# Mutating a minibinder against a four helix bundle protein

The target is a four helix bundle protein from the Bacteroidota/Chlorobiota group.

Target sequence: MAKYERFEDLPVWQHAIRIGVRIYGLVDSEKLAKDYRAKDQLVGSAISISNNIAEGFEYNRNRQFIRYLEIAKGSAGELRSQHFLLLSAGKIDEEIYQENYLDLVDFSSELKGFVKYLSEFEDRKKKGD

Starting binder sequence: SAEAEDRKLFVEAAGLANQLDIVVEEGGDKKEAEKLIRKIIKRAKKIKNKKRRKFLKRNVRKLIRRYGGLDDAEKELEGVPTGDDD

Predicted starting complex, target first:
Amino acid sequence: MAKYERFEDLPVWQHAIRIGVRIYGLVDSEKLAKDYRAKDQLVGSAISISNNIAEGFEYNRNRQFIRYLEIAKGSAGELRSQHFLLLSAGKIDEEIYQENYLDLVDFSSELKGFVKYLSEFEDRKKKGD
Amino acid sequence: SAEAEDRKLFVEAAGLANQLDIVVEEGGDKKEAEKLIRKIIKRAKKIKNKKRRKFLKRNVRKLIRRYGGLDDAEKELEGVPTGDDD
């Protein structure tokens, strides 16, 4: 594993920030102008992704970091669910739905791969491998 | 209208793709995954909007590859025209 000294250098954290920026753009849309609950839920889920990655990293223990990465992955799943609800309700531009949804699928895949890597590394350390 | 019908097909296919995502994430039944993929492909072939077809094809391809061992379904999916791949 490449050694990262700061969470800001993690590709998954940088990606989480880009997702957050996309969500802040989405909640400024006219279709969501008066839907304060949807905006609050979207922003809350987006904030949870980047914050959990950063917090998990700062504990400086892979087992704790993995736990926080799983929470971040769950929040990305929440965003995917929220996006489909918006699509179904006609409250999101289809092109924005398509771009954000695929980006979230890619992000969830990145997190799953990173968690798997850290998990396998941790297992080898504990078993003396 | 034609656009309304196209949008209805798209939303239905996107919903089926979300169900497929759950099956893939949980390591669910292969036959269930294949059934969902066929339902998505059937709708995608009827969709006239190229961007809608491209999104569905790209999304389902990612899910097929994550599940693994769905080579026949992937071949069927790649038969869906996107216009941009011509």

All structures and effects on binding described here are computed predictions rather than measurements.

## Trial 1: Glutamate 25 to lysine

Could you assess whether changing glutamate 25 to lysine makes a better or a worse binder?

Neither; predicted binding stays comparable. On binder helix 1, Glu25 forms a salt bridge with target Lys73. Lysine gives that up and puts a positive charge near target Arg80, so this charge pairing seems to matter little. The starting design remains the parent, the best design so far and the basis for the next mutation.

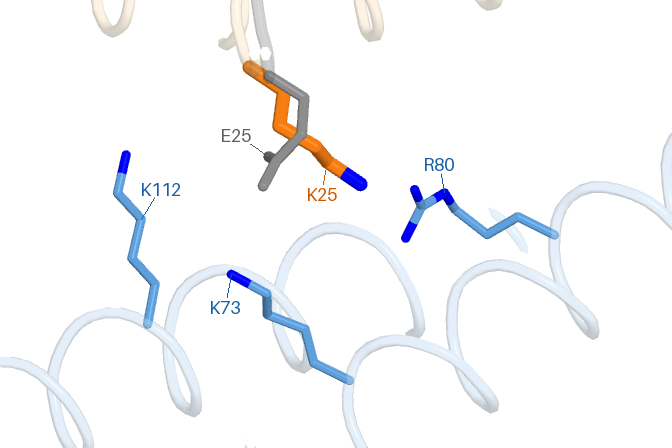
Glutamate 25 (gray) to lysine (orange), with target Lys73, Arg80 and Lys112 in blue. Here and below, any dashes link polar atoms that lie close in one sampled model; the text goes by what most predictions agree on, which may be fewer bonds.

## Trial 2: Lysine 51 to tyrosine

In your view, does changing lysine 51 to tyrosine make the binder stick better?

No, it is predicted to bind worse. Lys51, on binder helix 3, makes a salt bridge with target Glu95, whereas tyrosine only grazes target Gln98. The ring apparently finds too little surface to be useful, and the parent keeps lysine.

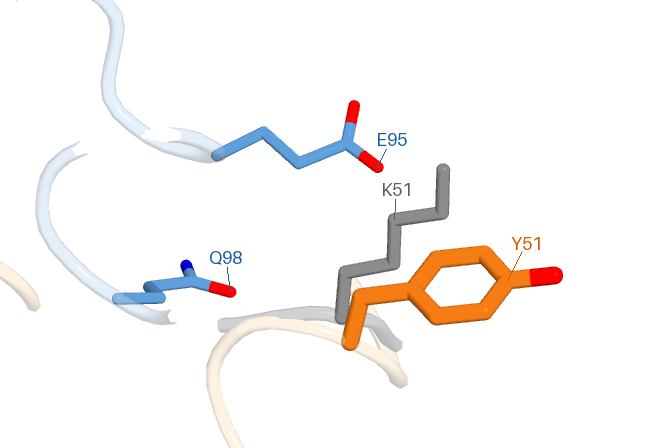
Lysine 51 to tyrosine, with target Glu95 and Gln98.

## Trial 3: Asparagine 18 to histidine

How is binding affected by changing asparagine 18 to histidine?

Positively, in the prediction. Asn18, on binder helix 1, lies against target Phe84 and Tyr101 and hydrogen bonds to the latter. Histidine keeps that bond while its packing shifts to target Arg80 and Ser81. A ring that can both pack and hydrogen bond seems to suit this partly polar patch, even though binder Arg7 loses its salt bridge to target Glu94. His18 is carried forward.

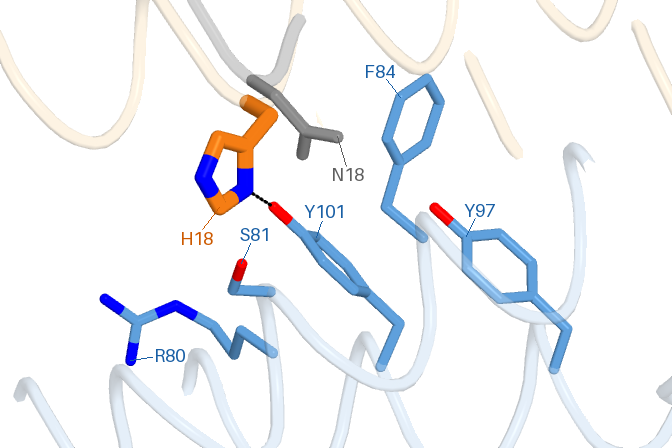
Asparagine 18 to histidine, with target Arg80, Ser81, Phe84 and Tyr101.

## Trial 4: Arginine 66 to methionine

Does changing arginine 66 to methionine improve binding to the target?

Yes, and the predicted gain is large. Arg66, on binder helix 3, touches target Ser109 and hydrogen bonds to the backbone of target Val105. Methionine rests against target Ser108 and Ser109, and its own backbone hydrogen bonds to target Lys112.

Elsewhere, binder Glu25 gains a salt bridge to target Arg80, and binder Arg58 and Lys62 gain packing against target Leu102 and Asp106, respectively, while binder Val11 leaves target Ser88. Removing a positive charge near target Lys112 may let the helices settle together more closely. Met66 joins His18 in the parent.

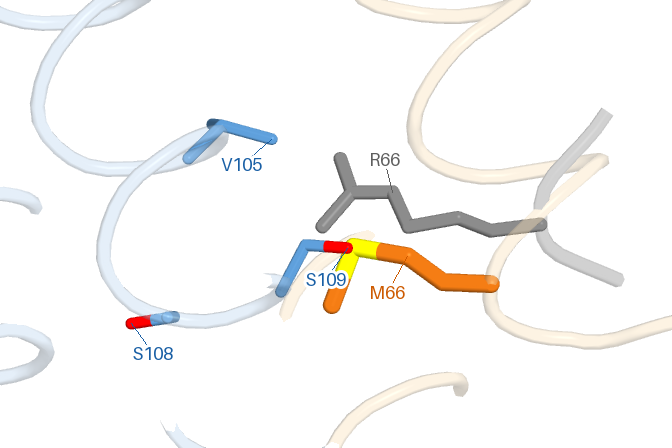
Arginine 66 to methionine, with target Val105, Ser108 and Ser109.

## Trial 5: Phenylalanine 55 to methionine

What would changing phenylalanine 55 to methionine do to target engagement?

The prediction is weaker engagement. Phe55, on binder helix 3, nestles among target Tyr97, Gln98, Tyr101 and Leu102. Methionine keeps Gln98 but otherwise meets target Glu94 and Glu95, and binder His18 loses its hydrogen bond to target Tyr101. The broad ring probably fills this largely hydrophobic site better than a flexible chain does. Phe55 stays.

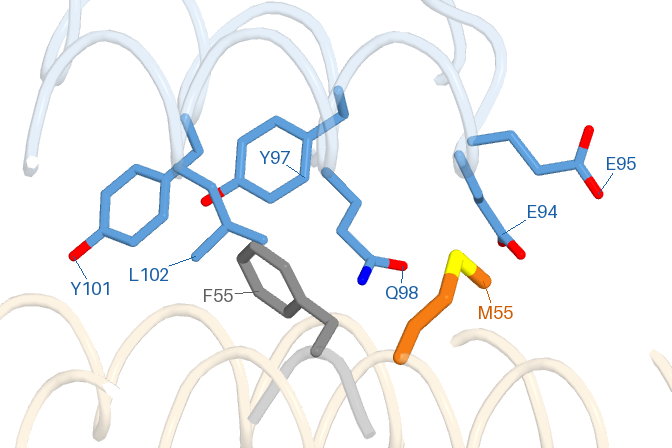
Phenylalanine 55 to methionine, with target Glu94, Glu95, Tyr97, Gln98, Tyr101 and Leu102.

## Trial 6: Lysine 62 to leucine

Would changing lysine 62 to leucine give a better or a worse binder?

Neither; it is computed to be comparable. Lys62, on binder helix 3, lies along target Leu102, Val105 and Asp106, forming a salt bridge with the aspartate. Leucine touches only Val105, and binder Phe10 loses contact with target Leu87. The salt bridge appears dispensable, but with nothing gained the parent is unchanged.

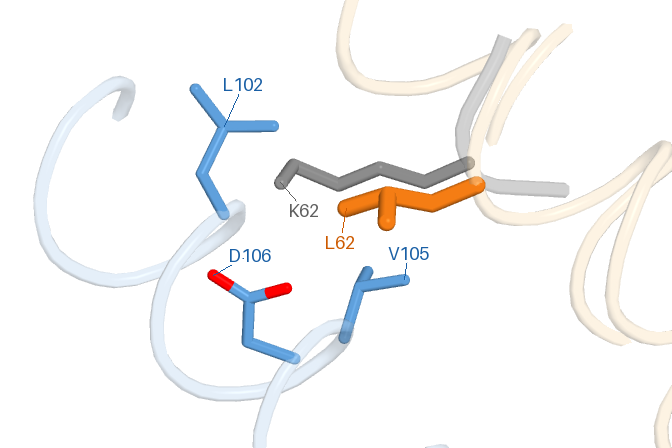
Lysine 62 to leucine, with target Leu102, Val105 and Asp106.

## Trial 7: Lysine 62 to phenylalanine

I would appreciate your view: does changing lysine 62 to phenylalanine make the binder stick better?

No, predicted binding is far worse. The ring touches target Leu102, Val105 and Asp106, as lysine does, but cannot form the salt bridge. Leucine loses that bridge at no clear cost, so the likelier problem is a bulky, rigid ring beside the charged aspartate. The mutation is dropped.

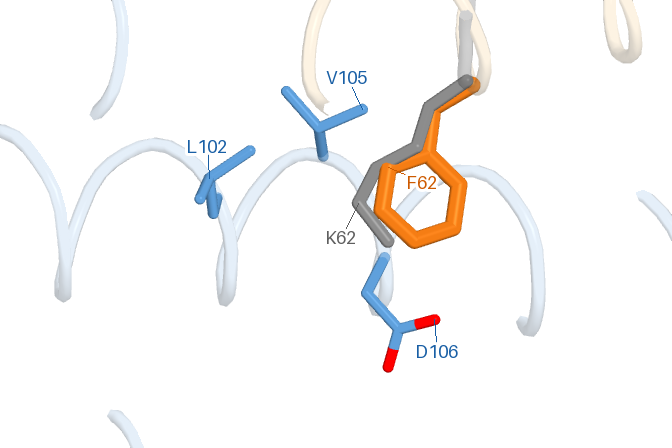
Lysine 62 to phenylalanine, with target Leu102, Val105 and Asp106.

## Trial 8: Lysine 30 to proline

How is binding affected by changing lysine 30 to proline?

It isn't, really, according to the prediction. Position 30 sits on binder helix 2, and neither residue makes lasting contact with the target. Proline often disrupts helices but is usually accepted near their beginnings, which may apply here. The parent retains lysine.

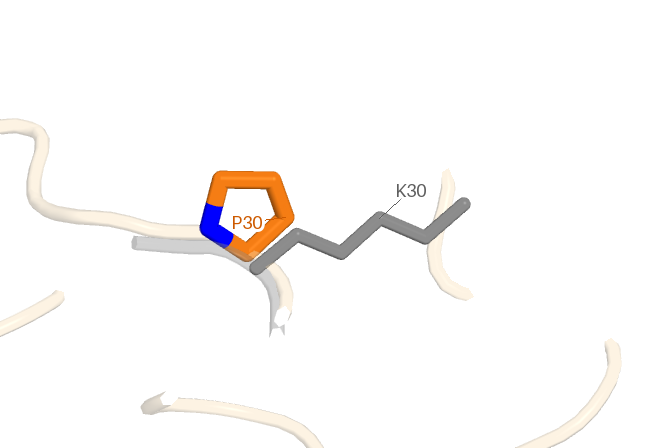
Lysine 30 to proline, with no target residue near enough to show.

## Trial 9: Arginine 52 to phenylalanine

Does changing arginine 52 to phenylalanine improve binding?

No, it makes modelled binding much worse. Arg52, on binder helix 3, both leans on target Glu94 and forms a salt bridge with it; phenylalanine keeps only the packing. Binder Phe10 and Ala14 pick up target Tyr97, but binder His18, Asp21 and Glu25 each lose an interaction with target Arg80. This suggests that the arginine helps position the whole binder, and it stays.

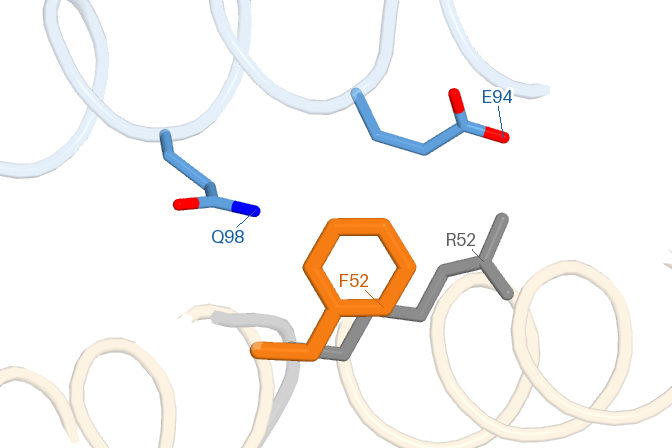
Arginine 52 to phenylalanine, with target Glu94 and Gln98.

## Trial 10: Phenylalanine 10 to tryptophan

What is the consequence for target engagement of changing phenylalanine 10 to tryptophan?

Much weaker engagement is expected. Phe10, on binder helix 1, fits against target Leu87, Glu94 and Gln98. Tryptophan keeps these and adds target Tyr97, but binder Val11 and Arg52 lose packing against target Leu87 and Glu94, respectively. The larger ring may gain its extra contact by displacing its neighbours. The parent keeps phenylalanine.

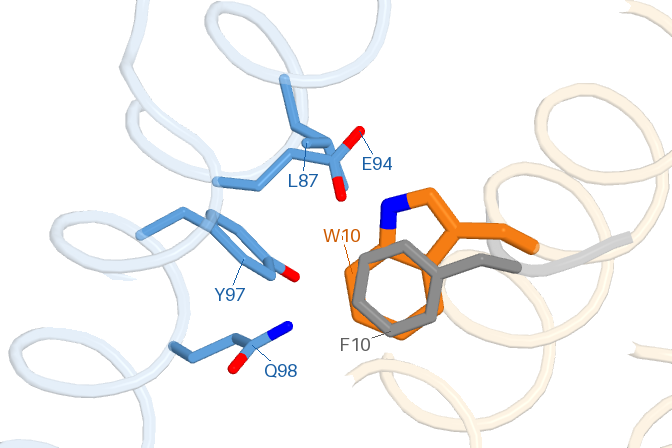
Phenylalanine 10 to tryptophan, with target Leu87, Glu94, Tyr97 and Gln98.

## Trial 11: Lysine 62 to tyrosine

Could you judge whether changing lysine 62 to tyrosine makes a better or a worse binder?

A worse binder, as modelled. Tyrosine touches target Val105 and Asp106, loses target Leu102, and replaces the salt bridge to Asp106 with a hydrogen bond. Binder Glu25 also loses its bridge to target Lys73. The hydroxyl may explain why tyrosine costs less than phenylalanine, though neither ring seems to suit the site. Lys62 remains.

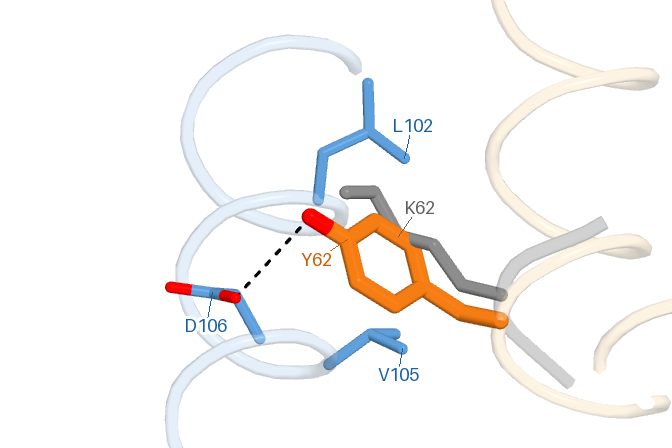
Lysine 62 to tyrosine, with target Leu102, Val105 and Asp106.

## Trial 12: Alanine 14 to phenylalanine

Would you say that changing alanine 14 to phenylalanine makes the binder stick better?

No, predicted binding falls sharply. Ala14, on binder helix 1, sets its methyl group against target Phe84. The phenylalanine variant cannot be placed reliably on the target, so its contacts are unknown. Most likely the helices approach too closely here to admit a ring. Alanine is retained.

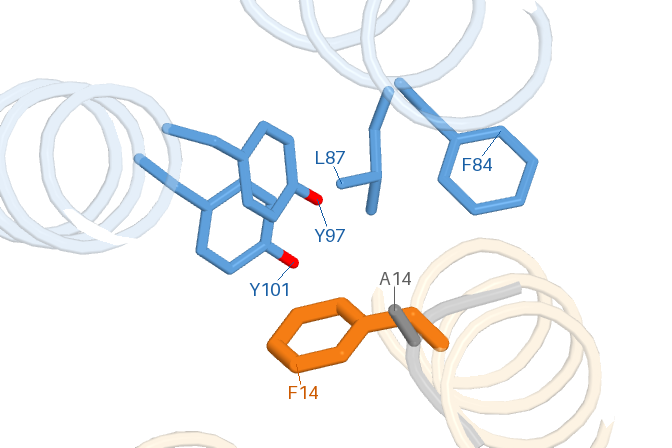
Alanine 14 to phenylalanine, with target Phe84, Leu87, Tyr97 and Tyr101.

## Trial 13: Arginine 52 to lysine

How does binding respond to changing arginine 52 to lysine?

Negatively, with a large predicted loss. Lysine preserves both the packing and the salt bridge with target Glu94, so the local contacts do not explain the result. Among other shifts, binder Phe10 loses target Gln98, and binder His18 loses target Ser81 and its hydrogen bond to target Tyr101. Arginine's reach and flat charged tip may matter beyond the charge itself. Arg52 stays.

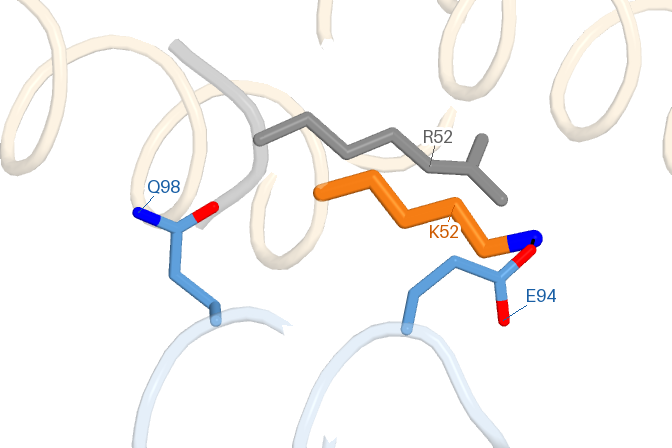
Arginine 52 to lysine, with target Glu94 and Gln98.

## Trial 14: Phenylalanine 10 to aspartate

Does changing phenylalanine 10 to aspartate improve binding to the target?

No, computed binding is far worse, and no dependable arrangement of the complex emerges. Aspartate removes the ring that covers target Leu87, Glu94 and Gln98, and would presumably bring a negative charge close to that glutamate. The parent is unchanged.

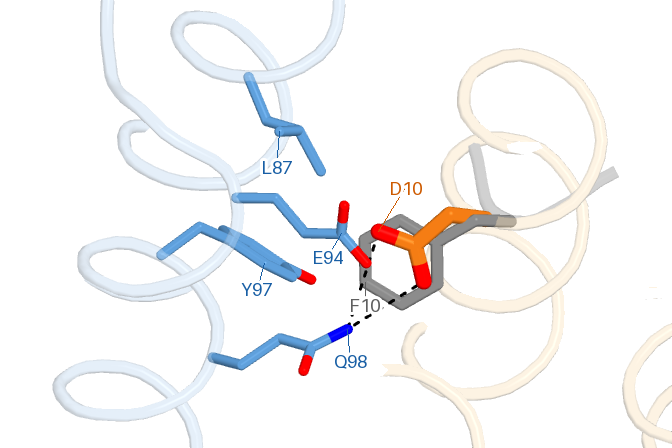
Phenylalanine 10 to aspartate, with target Leu87, Glu94, Tyr97 and Gln98.

## Trial 15: Phenylalanine 10 to valine

What happens to target engagement on changing phenylalanine 10 to valine?

It is predicted to weaken greatly. Valine reaches target Glu94 but falls short of Leu87 and Gln98. Binder Arg7 and His18 also lose their hydrogen bonds to the target. Being hydrophobic is apparently not enough: with tryptophan also faring badly, the site seems to call for phenylalanine's size and shape. Phe10 is kept.

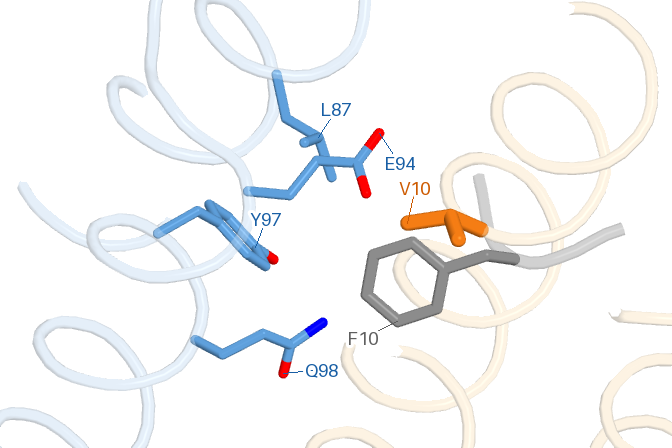
Phenylalanine 10 to valine, with target Leu87, Glu94, Tyr97 and Gln98.

## Trial 16: Valine 11 to leucine

Does changing valine 11 to leucine turn this into a better or a worse binder?

Neither; predicted binding is about the same. Both side chains reach from binder helix 1 to target Leu87, so leucine seems to do the same job. Binder Arg7 loses its hydrogen bond to that target residue's backbone without evident cost. The parent keeps valine.

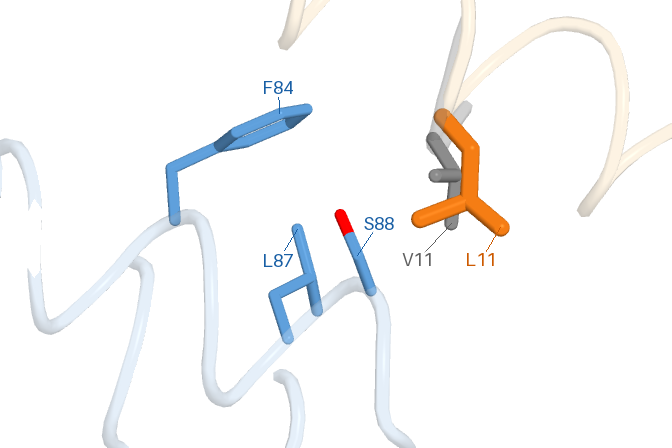
Valine 11 to leucine, with target Phe84, Leu87 and Ser88.

## Trial 17: Asparagine 59 to leucine

In your view, does changing asparagine 59 to leucine make the binder stick better?

Yes, it improves predicted binding. On binder helix 3, both residues sit against target Tyr101 and Leu102. The gain probably comes from matching those hydrophobic partners with a nonpolar side chain, which avoids the cost of stripping water from an amide. Although binder Met66 loses its backbone hydrogen bond to target Lys112, Leu59 joins His18 and Met66 in the parent.

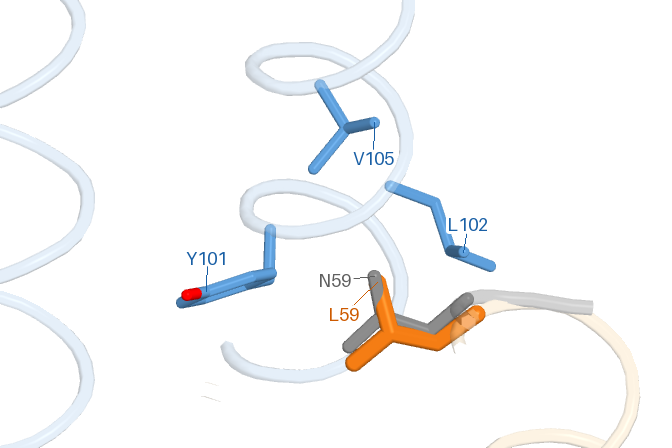
Asparagine 59 to leucine, with target Tyr101, Leu102 and Val105.

## Trial 18: Histidine 18 to valine

How is binding affected by changing histidine 18 to valine?

Negatively, as computed. In this parent, binder His18 touches target Arg80, Ser81 and Phe84 and hydrogen bonds to target Tyr101. Valine retains only Phe84, and binder Asp21 and Glu25 each lose an interaction with target Arg80. A short, nonpolar side chain seems unable to span this mixed patch. His18 stays.

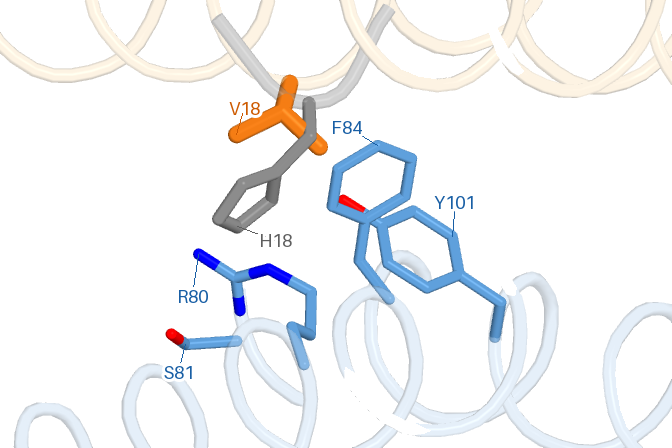
Histidine 18 to valine, with target Arg80, Ser81, Phe84 and Tyr101.

## Trial 19: Lysine 51 to histidine

Does changing lysine 51 to histidine improve binding?

No, it is predicted to be roughly neutral. Like tyrosine, histidine gives up the salt bridge to target Glu95 and only brushes target Gln98. Binder Phe55 loses target Tyr101, while binder Arg7 gains a salt bridge to target Glu94. That bridge may compensate, which could explain why histidine is tolerated where tyrosine is not. The parent keeps lysine.

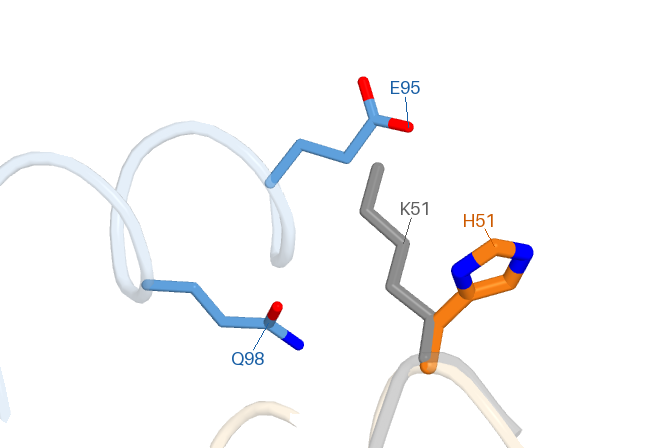
Lysine 51 to histidine, with target Glu95 and Gln98.

## Which design comes out best?

The best design combines asparagine 18 to histidine, arginine 66 to methionine and asparagine 59 to leucine. It is predicted to bind far better than the starting design, and its interface is modelled with confidence.

Final binder sequence: SAEAEDRKLFVEAAGLAHQLDIVVEEGGDKKEAEKLIRKIIKRAKKIKNKKRRKFLKRLVRKLIRMYGGLDDAEKELEGVPTGDDD

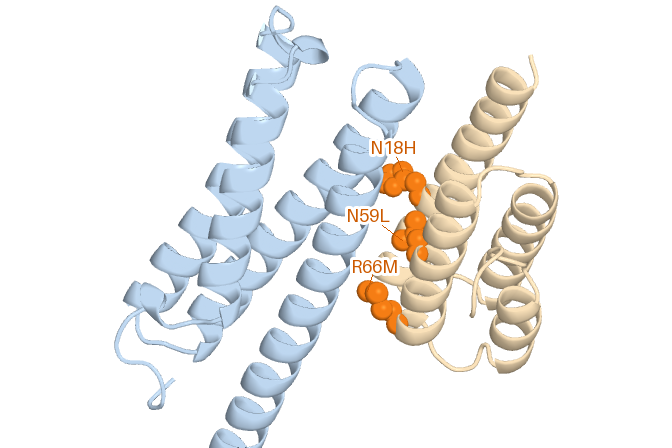
The final complex, with the target pale blue, the binder pale orange and the mutated side chains as orange spheres.

## What does this target want from a binder?

The predictions favor a closely fitted hydrophobic centre on binder helices 1 and 3. That means phenylalanine at position 10 against target Leu87, a small residue at 14 against target Phe84, and phenylalanine at 55 with leucine at 59 over target Tyr101 and Leu102. Either valine or leucine serves at binder position 11.

Around that centre, they favor histidine at binder position 18, linking target Arg80, Ser81, Phe84 and Tyr101; arginine specifically at 52, paired with target Glu94; and uncharged methionine at 66, beside target Ser109. The salt bridges from binder positions 25, 51 and 62 look less important, since each can be lost with little predicted change, depending on the replacement.

In the binder, the predictions argue against aromatic rings at 14 and 62, tyrosine at 51, valine at 18, methionine at 55, a larger, smaller or acidic residue at 10, and phenylalanine or even lysine at 52.